# Reading a Nanobody Interface on Thioredoxin, One Variant at a Time

The target is thioredoxin, from Pezizomycotina.

Target sequence: MASSGVHNLQAHNSKADFDSARAETGTLMVVDFFATWCGPCKAIAPQVVKMSSTYPSARFYKIDVDEVPEVAQELSIRAMPTFVLFKDGQEVATVVGANPTALEAAIKQHV

Starting nanobody, the first reference: QVQLVESGGGLVQAGGSLRLSCAASGITSSIDGMGWYRQAPGKERELVAGIVIDTGTTYYADSVKGRFTISRDNAKNTVYLQMNSLKPEDTAVYYCAAIVRGEPSEYYWGQGTQVTVSS

Modelled complex:
Amino acid sequence: MASSGVHNLQAHNSKADFDSARAETGTLMVVDFFATWCGPCKAIAPQVVKMSSTYPSARFYKIDVDEVPEVAQELSIRAMPTFVLFKDGQEVATVVGANPTALEAAIKQHV
Amino acid sequence: QVQLVESGGGLVQAGGSLRLSCAASGITSSIDGMGWYRQAPGKERELVAGIVIDTGTTYYADSVKGRFTISRDNAKNTVYLQMNSLKPEDTAVYYCAAIVRGEPSEYYWGQGTQVTVSS
Repeated sequence: MASSGVHNLQAHNSKADFDSARAETGTLMVVDFFATWCGPCKAIAPQVVKMSSTYPSARFYKIDVDEVPEVAQELSIRAMPTFVLFKDGQEVATVVGANPTALEAAIKQHV
Repeated sequence: QVQLVESGGGLVQAGGSLRLSCAASGITSSIDGMGWYRQAPGKERELVAGIVIDTGTTYYADSVKGRFTISRDNAKNTVYLQMNSLKPEDTAVYYCAAIVRGEPSEYYWGQGTQVTVSS
């Protein structure tokens, strides 16, 4: 069963953990790219946690772009926050900015 | 267009001080946050200090806490990094970064300024 909650990928081996999580098949992966000094990133975080409970079949992760810069660079993250949705290893959607309505719509579409 | 210009870098002896400045221009809205990063040769870029502009909340890397202070001048869209008790391991290119409010809020980088701390 998919777990609820937002998993932090800032542990050691974070690039490898991201690659492994992305490669999992069958469920939607939602990744929140944020920075600690980003006000909008902090403001939307509680709503993302709530979504993780509303959509328990989806896997929710967050990545601090300052702690795992190589993943953010790979995906050309230029705005904060940015949400990237993956399914079966493929990027299926990107939601740029702190827009909870747009984020939830993207999750519903791909869950 | 948004530009970030760093200044204040240079060569300083260990134990000394430098003050870096970062001036933002071309801003048509407001700035959500600003930060200072550094990259030493052969190492990845790391956050040194950051500030959430509307709350004034600051963040520091453990390696600089107590020695470096980030501050801002809102009227000039400028942030400063006061670097005291400098060590040779602080040698790096220092970059200013900003998140400028928009739809979406976007991340901008300066070109960097070299700080070299000699023993």

Every structure here, and every increase, decrease or tie in binding, is a computational estimate, not a laboratory measurement.

## 1. P104Y

Problem: Residues are numbered sequentially along each chain. Pro104 sits in CDR3 of the binder, where it packs against the target's Ala79 and Val96. The mutation P104Y swaps this compact ring for a large aromatic side chain with a hydroxyl group. Would you classify the variant as affinity-enhancing, affinity-reducing, or neutral toward thioredoxin?

Solution: It is predicted to be affinity-reducing, so the reference keeps Pro104. The model does not place Tyr104 with any confidence, so there are no new contacts to read. The old contacts with Ala79 and Val96 can't be assumed to survive, but nothing here shows why the tyrosine does worse.

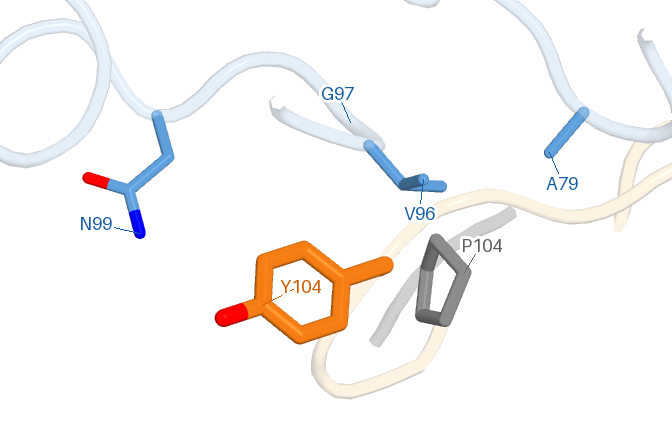
Close-up of P104Y, with the old side chain in gray, the new one in orange, and the target's Ala79, Val96, Gly97 and Asn99 in blue. Dashes in these pictures mark polar contacts in a single prediction; the description keeps to bonds found in a majority of the models.

## 2. P104V

Problem: The same CDR3 position, still Pro104 in the reference and still packed on the target's Ala79 and Val96, now receives a small, branched, greasy side chain: P104V. Would you anticipate that this variant binds thioredoxin less well than the reference?

Solution: Yes, weaker binding is predicted, and Pro104 stays. Val104 has no reliable modelled position either. Valine is as nonpolar as the surface it would face, so greasiness alone is evidently not enough at this site. Beyond that, the contacts leave the result unexplained.

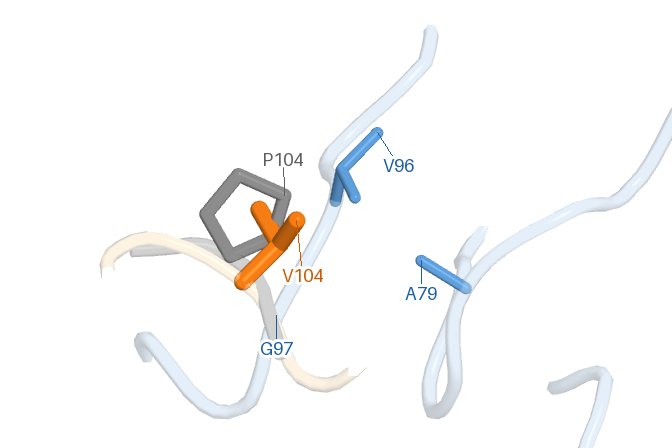
Close-up of P104V beside the target's Ala79, Val96 and Gly97.

## 3. E106S and Y107P

Problem: Two neighbors in CDR3 change together. Glu106 makes only slight contact with the target's Arg78 and Ala79. Tyr107 does more: it packs on the target's Trp37 and Met80, and its backbone hydrogen-bonds to the backbone of Arg78. The variant carries E106S and Y107P. What is your verdict: a help, a hindrance, or neither for binding?

Solution: A hindrance, according to the prediction, and the reference is unchanged. Neither Ser106 nor Pro107 is modelled confidently at the interface. A likely reason is that proline is much smaller than tyrosine and not aromatic, leaving less to cover Trp37 and Met80. Since the mutations came as a pair, though, the loss can't be assigned to either one.

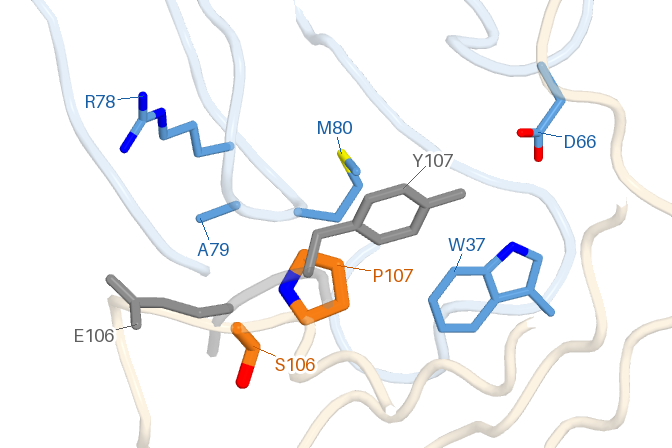
Close-up of Y107P and E106S with the target's Trp37, Asp66, Arg78, Ala79 and Met80.

## 4. Y107H

Problem: Now position 107 changes alone. The reference still has Tyr107 in CDR3, packed on the target's Trp37 and Met80 and joined to Arg78 backbone to backbone. Y107H keeps an aromatic ring but makes it smaller and more polar. Does this mutation strengthen the binder's hold on thioredoxin?

Solution: No, binding is predicted to get weaker, and Tyr107 remains. The model gives His107 no trustworthy placement. Perhaps the smaller ring covers less of Trp37 and Met80 than tyrosine does. Being aromatic, at any rate, does not rescue the variant.

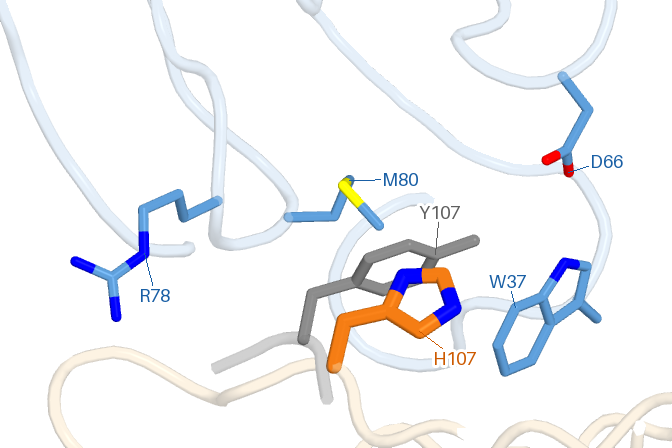
Close-up of Y107H with the target's Trp37, Asp66, Arg78 and Met80.

## 5. G35A and I99L

Problem: This variant joins two conservative mutations. Gly35, in CDR1, has no side chain and only grazes the target's Trp37. Ile99, in CDR3, packs on the target's Trp37, Cys38 and Met80. Imagine a binder that differs from the reference only by G35A and I99L. How would its affinity compare?

Solution: Its predicted affinity is far higher than the reference's, and both mutations are carried forward. Ala35 now packs on Trp37, while Leu99 keeps all three of the contacts isoleucine had. The added methyl group at position 35 plausibly gives Trp37 a little more nonpolar surface to rest against. Still, the mutations were made together, so how they share the gain is unknown.

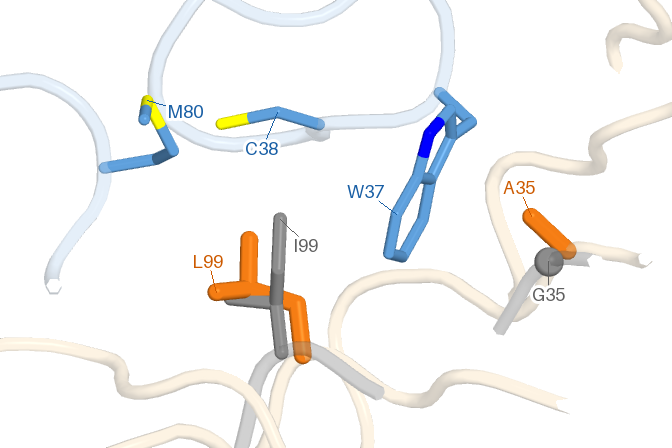
Close-up of I99L and G35A with the target's Trp37, Cys38 and Met80.

## 6. Y59Q and S105V

Problem: In the new reference, Tyr59 of CDR2 packs on the target's Thr36, and Ser105 of CDR3 makes a backbone-to-backbone hydrogen bond with the target's Met80. The variant combines Y59Q, which trades an aromatic ring for a polar amide, with S105V, which trades a small polar side chain for a nonpolar one. In terms of binding, is it an improvement or a regression?

Solution: Neither; it is predicted to perform on par, and the reference is kept as it was. Gln59 still packs on Thr36. Val105 loses the hydrogen bond and only brushes Arg78, Ala79 and Met80, while the neighboring Pro104 loses its contacts with Ala79 and Val96. From those losses one might have expected a drop in the prediction, so the contacts do not explain the tie.

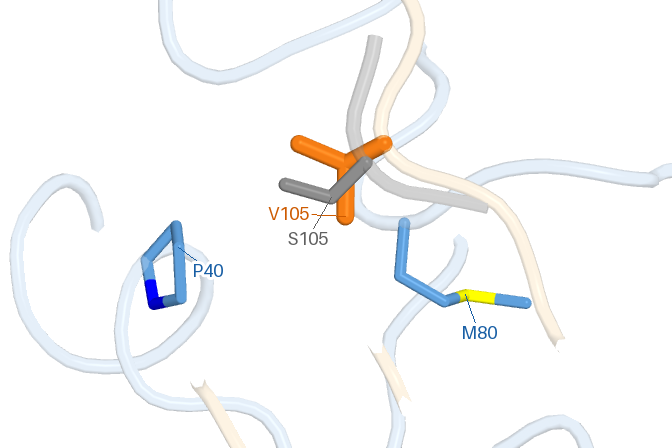
Close-up of S105V with the target's Pro40 and Met80.

## 7. A35F

Problem: The reference has Ala35 in CDR1, its methyl group packed on the target's Trp37. A35F puts a large aromatic ring there, which might seem a natural partner for tryptophan. Would you classify this variant as affinity-enhancing, affinity-reducing, or neutral toward thioredoxin?

Solution: Affinity-reducing, and by a large margin in the prediction. Ala35 stays. Phe35 has no dependable pose, so no stacking with Trp37 can be claimed. The likely reason is size: phenylalanine is far bulkier than alanine, and this spot may have no room for it.

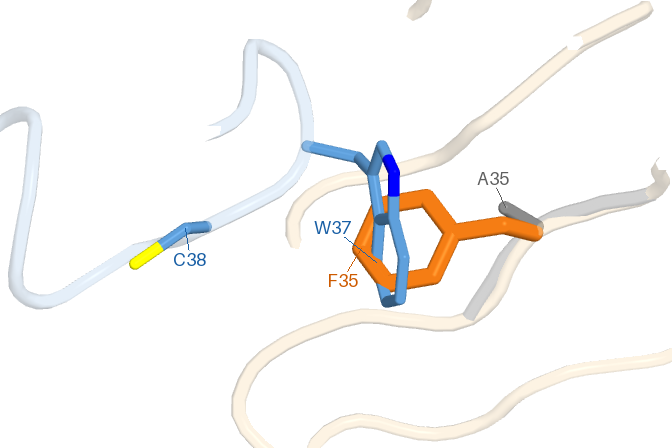
Close-up of A35F, laid onto the earlier design's pose, with the target's Trp37 and Cys38.

## 8. A35M

Problem: A35M tests the same CDR1 position with a side chain that is long and nonpolar but flexible, unlike a rigid ring. Ala35 in the reference packs on the target's Trp37. Would you anticipate that this variant binds less well than the reference?

Solution: Yes, weaker binding is predicted, and alanine is retained. Met35 does pack on Trp37, but other contacts suffer. The binder's Asp32 no longer packs on the target's Pro40, and the binder's Tyr37 loses both its packing and its hydrogen bond with Trp37. The binder's Glu44 also ends up near the target's Glu70, a pairing of like charges. Methionine's extra bulk probably disturbs its surroundings more than its own contact repays.

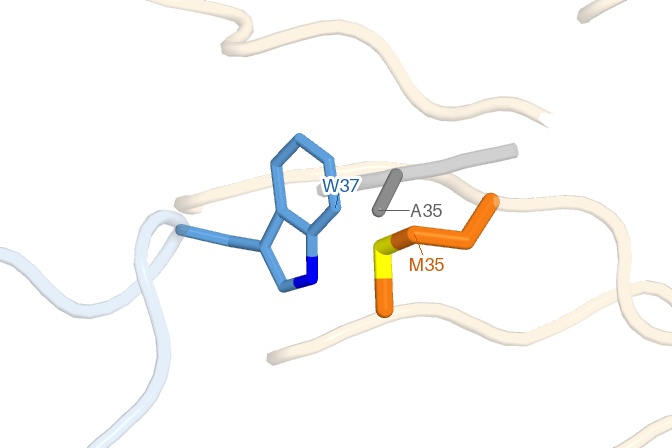
Close-up of A35M with the target's Trp37.

## 9. G50T and I51L

Problem: Gly50 and Ile51 sit side by side in CDR2, and each makes only marginal contact with the target's Trp37. G50T adds a branched, polar side chain where there was none; I51L merely rearranges a nonpolar one. Could you give a verdict on the pair: a help, a hindrance, or neither?

Solution: A serious hindrance: predicted binding is far weaker, and the reference keeps both original residues. Neither Thr50 nor Leu51 is placed with confidence. One possible reason is that threonine takes up space that glycine leaves free near Trp37. The pair was not separated, however, so leucine's part is undetermined.

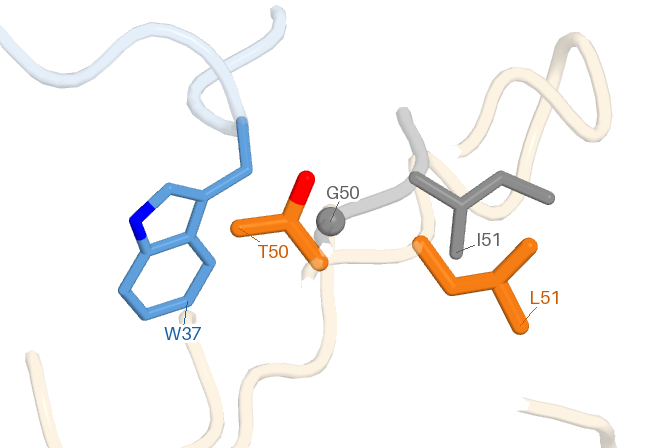
Close-up of G50T and I51L with the target's Trp37.

## 10. G33S

Problem: Gly33 belongs to CDR1 and lies close to the target's Trp37, hardly touching it. G33S adds one of the smallest side chains available, with a polar hydroxyl group. Does this mutation strengthen the binding of the nanobody to thioredoxin?

Solution: No, binding is predicted to get much weaker, and Gly33 stays. Ser33 has no confident position in the model, so there is no new contact to weigh. Even a small, polar side chain may be too much here, although the contacts cannot confirm that.

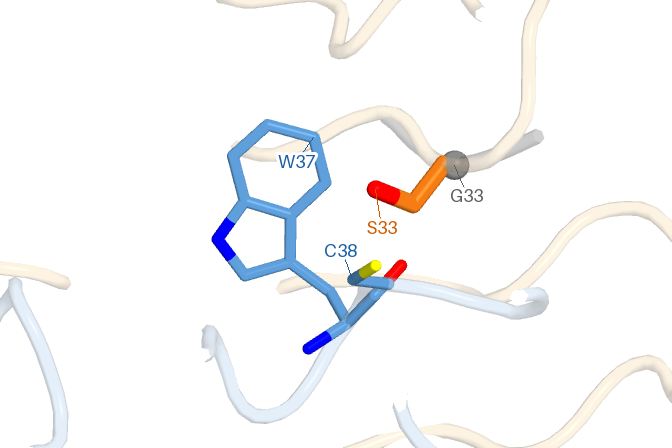
Close-up of G33S, laid onto the earlier design's pose, with the target's Trp37 and Cys38.

## 11. I51F

Problem: Ile51 in CDR2 returns, this time alone. In the reference it makes slight contact with the target's Trp37. Imagine a version of the binder that differs only by I51F, a larger and aromatic side chain. How would its affinity compare?

Solution: Lower predicted affinity than the reference, so isoleucine remains. Phe51 is modelled with the same slight contact to Trp37 that Ile51 had. The larger ring therefore buys no visible new interaction. Its bulk may carry a cost within the binder, but the contacts don't show one.

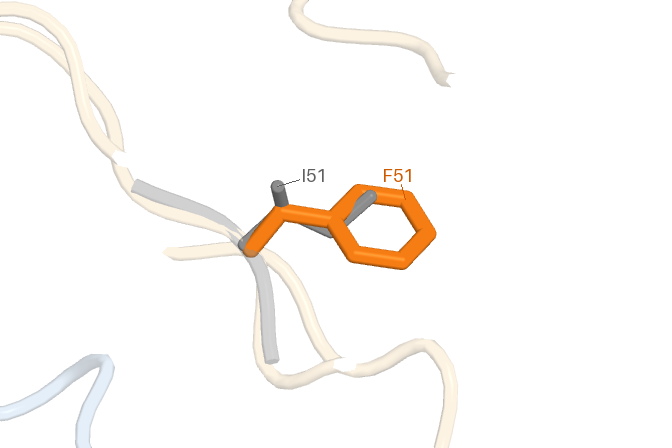
Close-up of I51F, where no target residue is close enough to be drawn.

## 12. G50Q and A97S

Problem: Gly50, in CDR2, just reaches the target's Trp37, while Ala97, in CDR3, packs on that same tryptophan. The variant combines G50Q, which introduces a long polar side chain, with A97S, which adds a hydroxyl group to a small nonpolar one. Is it an improvement or a regression over the reference?

Solution: A regression, and a large one by prediction. Gly50 and Ala97 are both kept. The model is unsure of both Gln50 and Ser97. Each mutation brings polarity close to a large, mostly nonpolar tryptophan, which could be unfavorable, but this variant cannot say which of the two matters more.

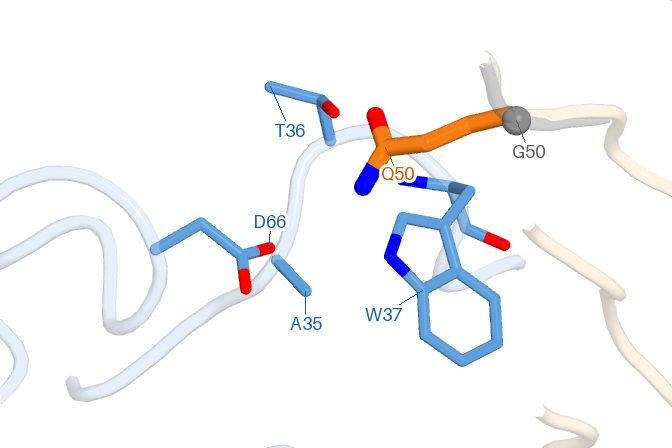
Close-up of G50Q, laid onto the earlier design's pose, with the target's Ala35, Thr36, Trp37 and Asp66.

## 13. Y107R

Problem: Back in CDR3, Tyr107 of the reference packs on the target's Trp37 and Met80. Y107R gives up the aromatic ring for a long, positively charged side chain. Affinity-enhancing, affinity-reducing, or neutral?

Solution: Affinity-enhancing, the prediction says, and Arg107 enters the reference. It still packs on Trp37 and Met80, adds a salt bridge with the target's negatively charged Asp66, and has a backbone-to-backbone hydrogen bond with Arg78. The binder's Leu99 loses its contact with Met80 in exchange. Attraction between opposite charges is the likely source of the gain, with arginine's length letting it keep the packing as well.

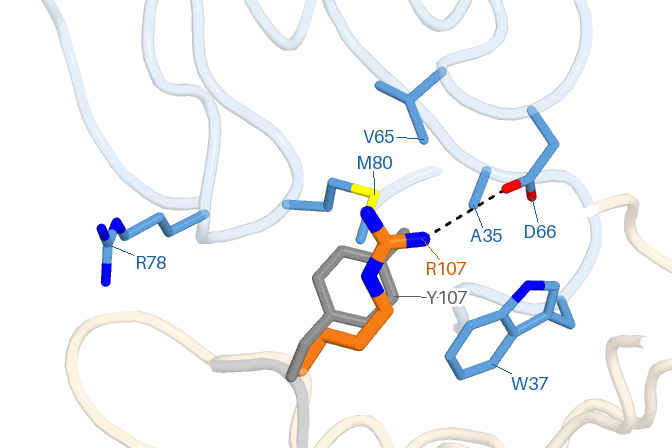
Close-up of Y107R with the target's Ala35, Trp37, Val65, Asp66, Arg78 and Met80.

## 14. P104Y on the current reference

Problem: P104Y comes up again, but its surroundings have changed: the reference now carries Ala35, Leu99 and Arg107. Pro104, in CDR3, packs on the target's Ala79 and Val96 as before. Would you anticipate that the variant binds less well than this reference?

Solution: No; better binding is predicted, and Tyr104 is carried forward. It packs on Val96. Nearby, the binder's Glu106 now packs on Ala79, Val52 packs on the target's Gly39, and Asp32 gains a backbone-to-backbone hydrogen bond with Gly39. Tyrosine's larger surface may help against Val96. The same mutation was predicted to hurt the starting design, so its value seems to depend on context, though which earlier change matters is not known.

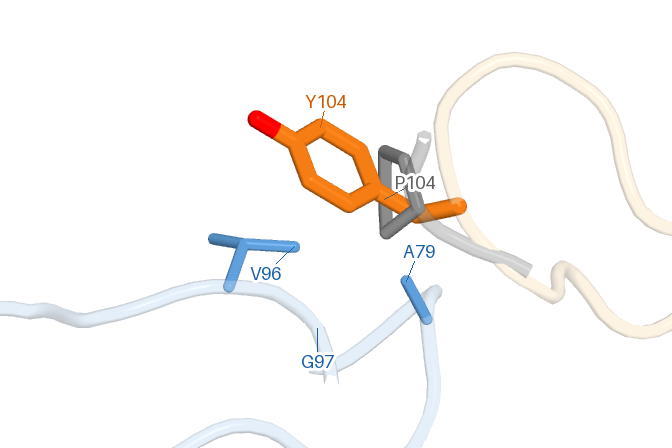
Close-up of P104Y with the target's Ala79, Val96 and Gly97.

## 15. D32E

Problem: Asp32 in CDR1 packs on the target's Pro40, and its backbone hydrogen-bonds to the backbone of Gly39. D32E keeps the negative charge and lengthens the side chain slightly. What is your verdict: a help, a hindrance, or neither?

Solution: A hindrance, as predicted, and aspartate stays. Glu32 still packs on Pro40, but the backbone hydrogen bond with Gly39 is gone. The charge is the same in both, so the extra length is the likelier culprit.

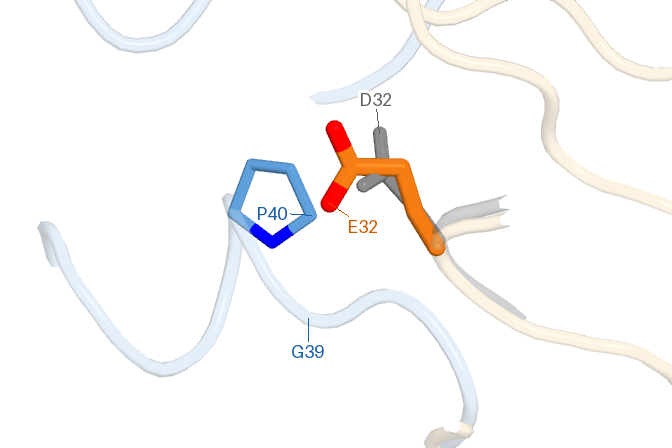
Close-up of D32E with the target's Gly39 and Pro40.

## 16. S105Y

Problem: Ser105 in CDR3 holds the target's Met80 through a backbone-to-backbone hydrogen bond. S105Y replaces its tiny side chain with a large aromatic one. Does this strengthen binding?

Solution: No, predicted binding gets far weaker, and Ser105 is retained. Tyr105 keeps the hydrogen bond with Met80 and even gains packing on the target's Pro40. Meanwhile, the binder's Val52 loses Gly39 and its Glu106 loses Ala79. Tyrosine's bulk probably disturbs its neighbors, though these losses look modest beside so large a drop.

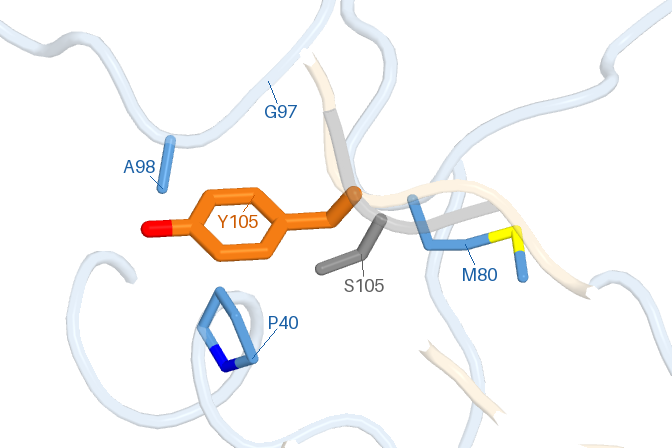
Close-up of S105Y with the target's Pro40, Met80, Gly97 and Ala98.

## 17. D32F

Problem: Asp32 in CDR1 still packs on the target's Pro40 and hydrogen-bonds through its backbone to Gly39. D32F removes the charge and adds a large nonpolar ring. Imagine a binder that differs from the reference only in this way. How would its affinity compare?

Solution: Much lower predicted affinity than the reference, which therefore keeps Asp32. Phe32 is not confidently placed, so neither old contact can be counted on. Like glutamate, phenylalanine is larger than aspartate, which again hints that size is limited here; the lost charge may also matter.

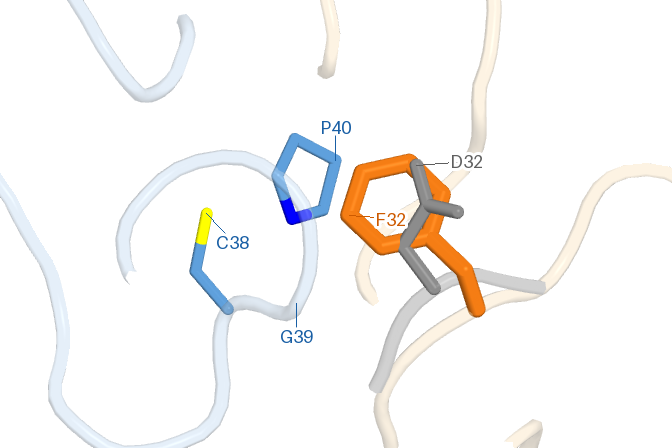
Close-up of D32F with the target's Cys38, Gly39 and Pro40.

## The resulting design

The best design overall carries G35A, I99L, Y107R and P104Y, and is predicted to bind far better than the starting nanobody.

Final nanobody: QVQLVESGGGLVQAGGSLRLSCAASGITSSIDGMAWYRQAPGKERELVAGIVIDTGTTYYADSVKGRFTISRDNAKNTVYLQMNSLKPEDTAVYYCAALVRGEYSERYWGQGTQVTVSS

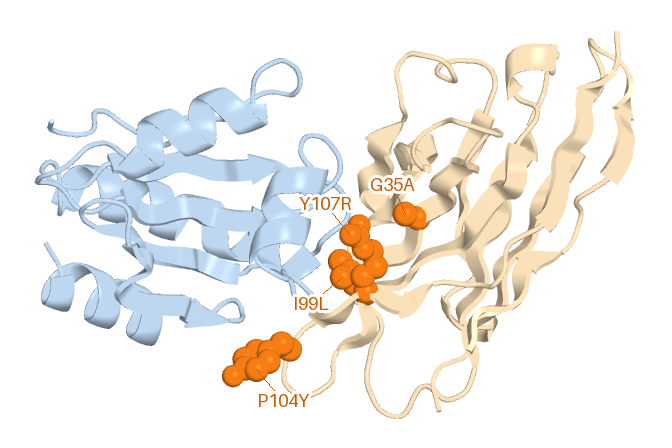
The whole final complex, with the target in pale blue, the binder in pale orange, and the side chains that differ from the start as orange spheres.

## What thioredoxin wants from this binder

The target's Trp37 is the center of the modelled interface. The binder's Tyr37, Leu47, Val52, Ala97 and Leu99 all pack on it, and of these only positions 97 and 99 were varied, each alongside another mutation. The predictions favor a small side chain at position 35: alanine arrived in a much improved pair, while methionine and phenylalanine both did worse. They also favor leaving Gly33 bare. Gly50 looks similar, but both of its replacements came with a second mutation, so that lesson is tentative. At position 51, isoleucine is preferred to phenylalanine.

Position 107 calls for a side chain that can cover Trp37 and Met80 and also answer the negative charge of Asp66. Arginine does both in the model; histidine falls short of tyrosine, and so does proline, though it was tested only with E106S. At position 104, facing Val96, tyrosine is favored in the improved binder but not in the original one, so a rejected mutation can deserve a second look once its surroundings change.

Near Gly39 and Pro40, the predictions favor keeping Asp32, since both larger replacements lose ground. Position 105 should avoid the bulk of tyrosine; valine, tried only with Y59Q, came out about even. Overall, the predictions favor compact residues close around Trp37, a positive charge within reach of Asp66, and caution with large side chains, even those that gain a contact of their own.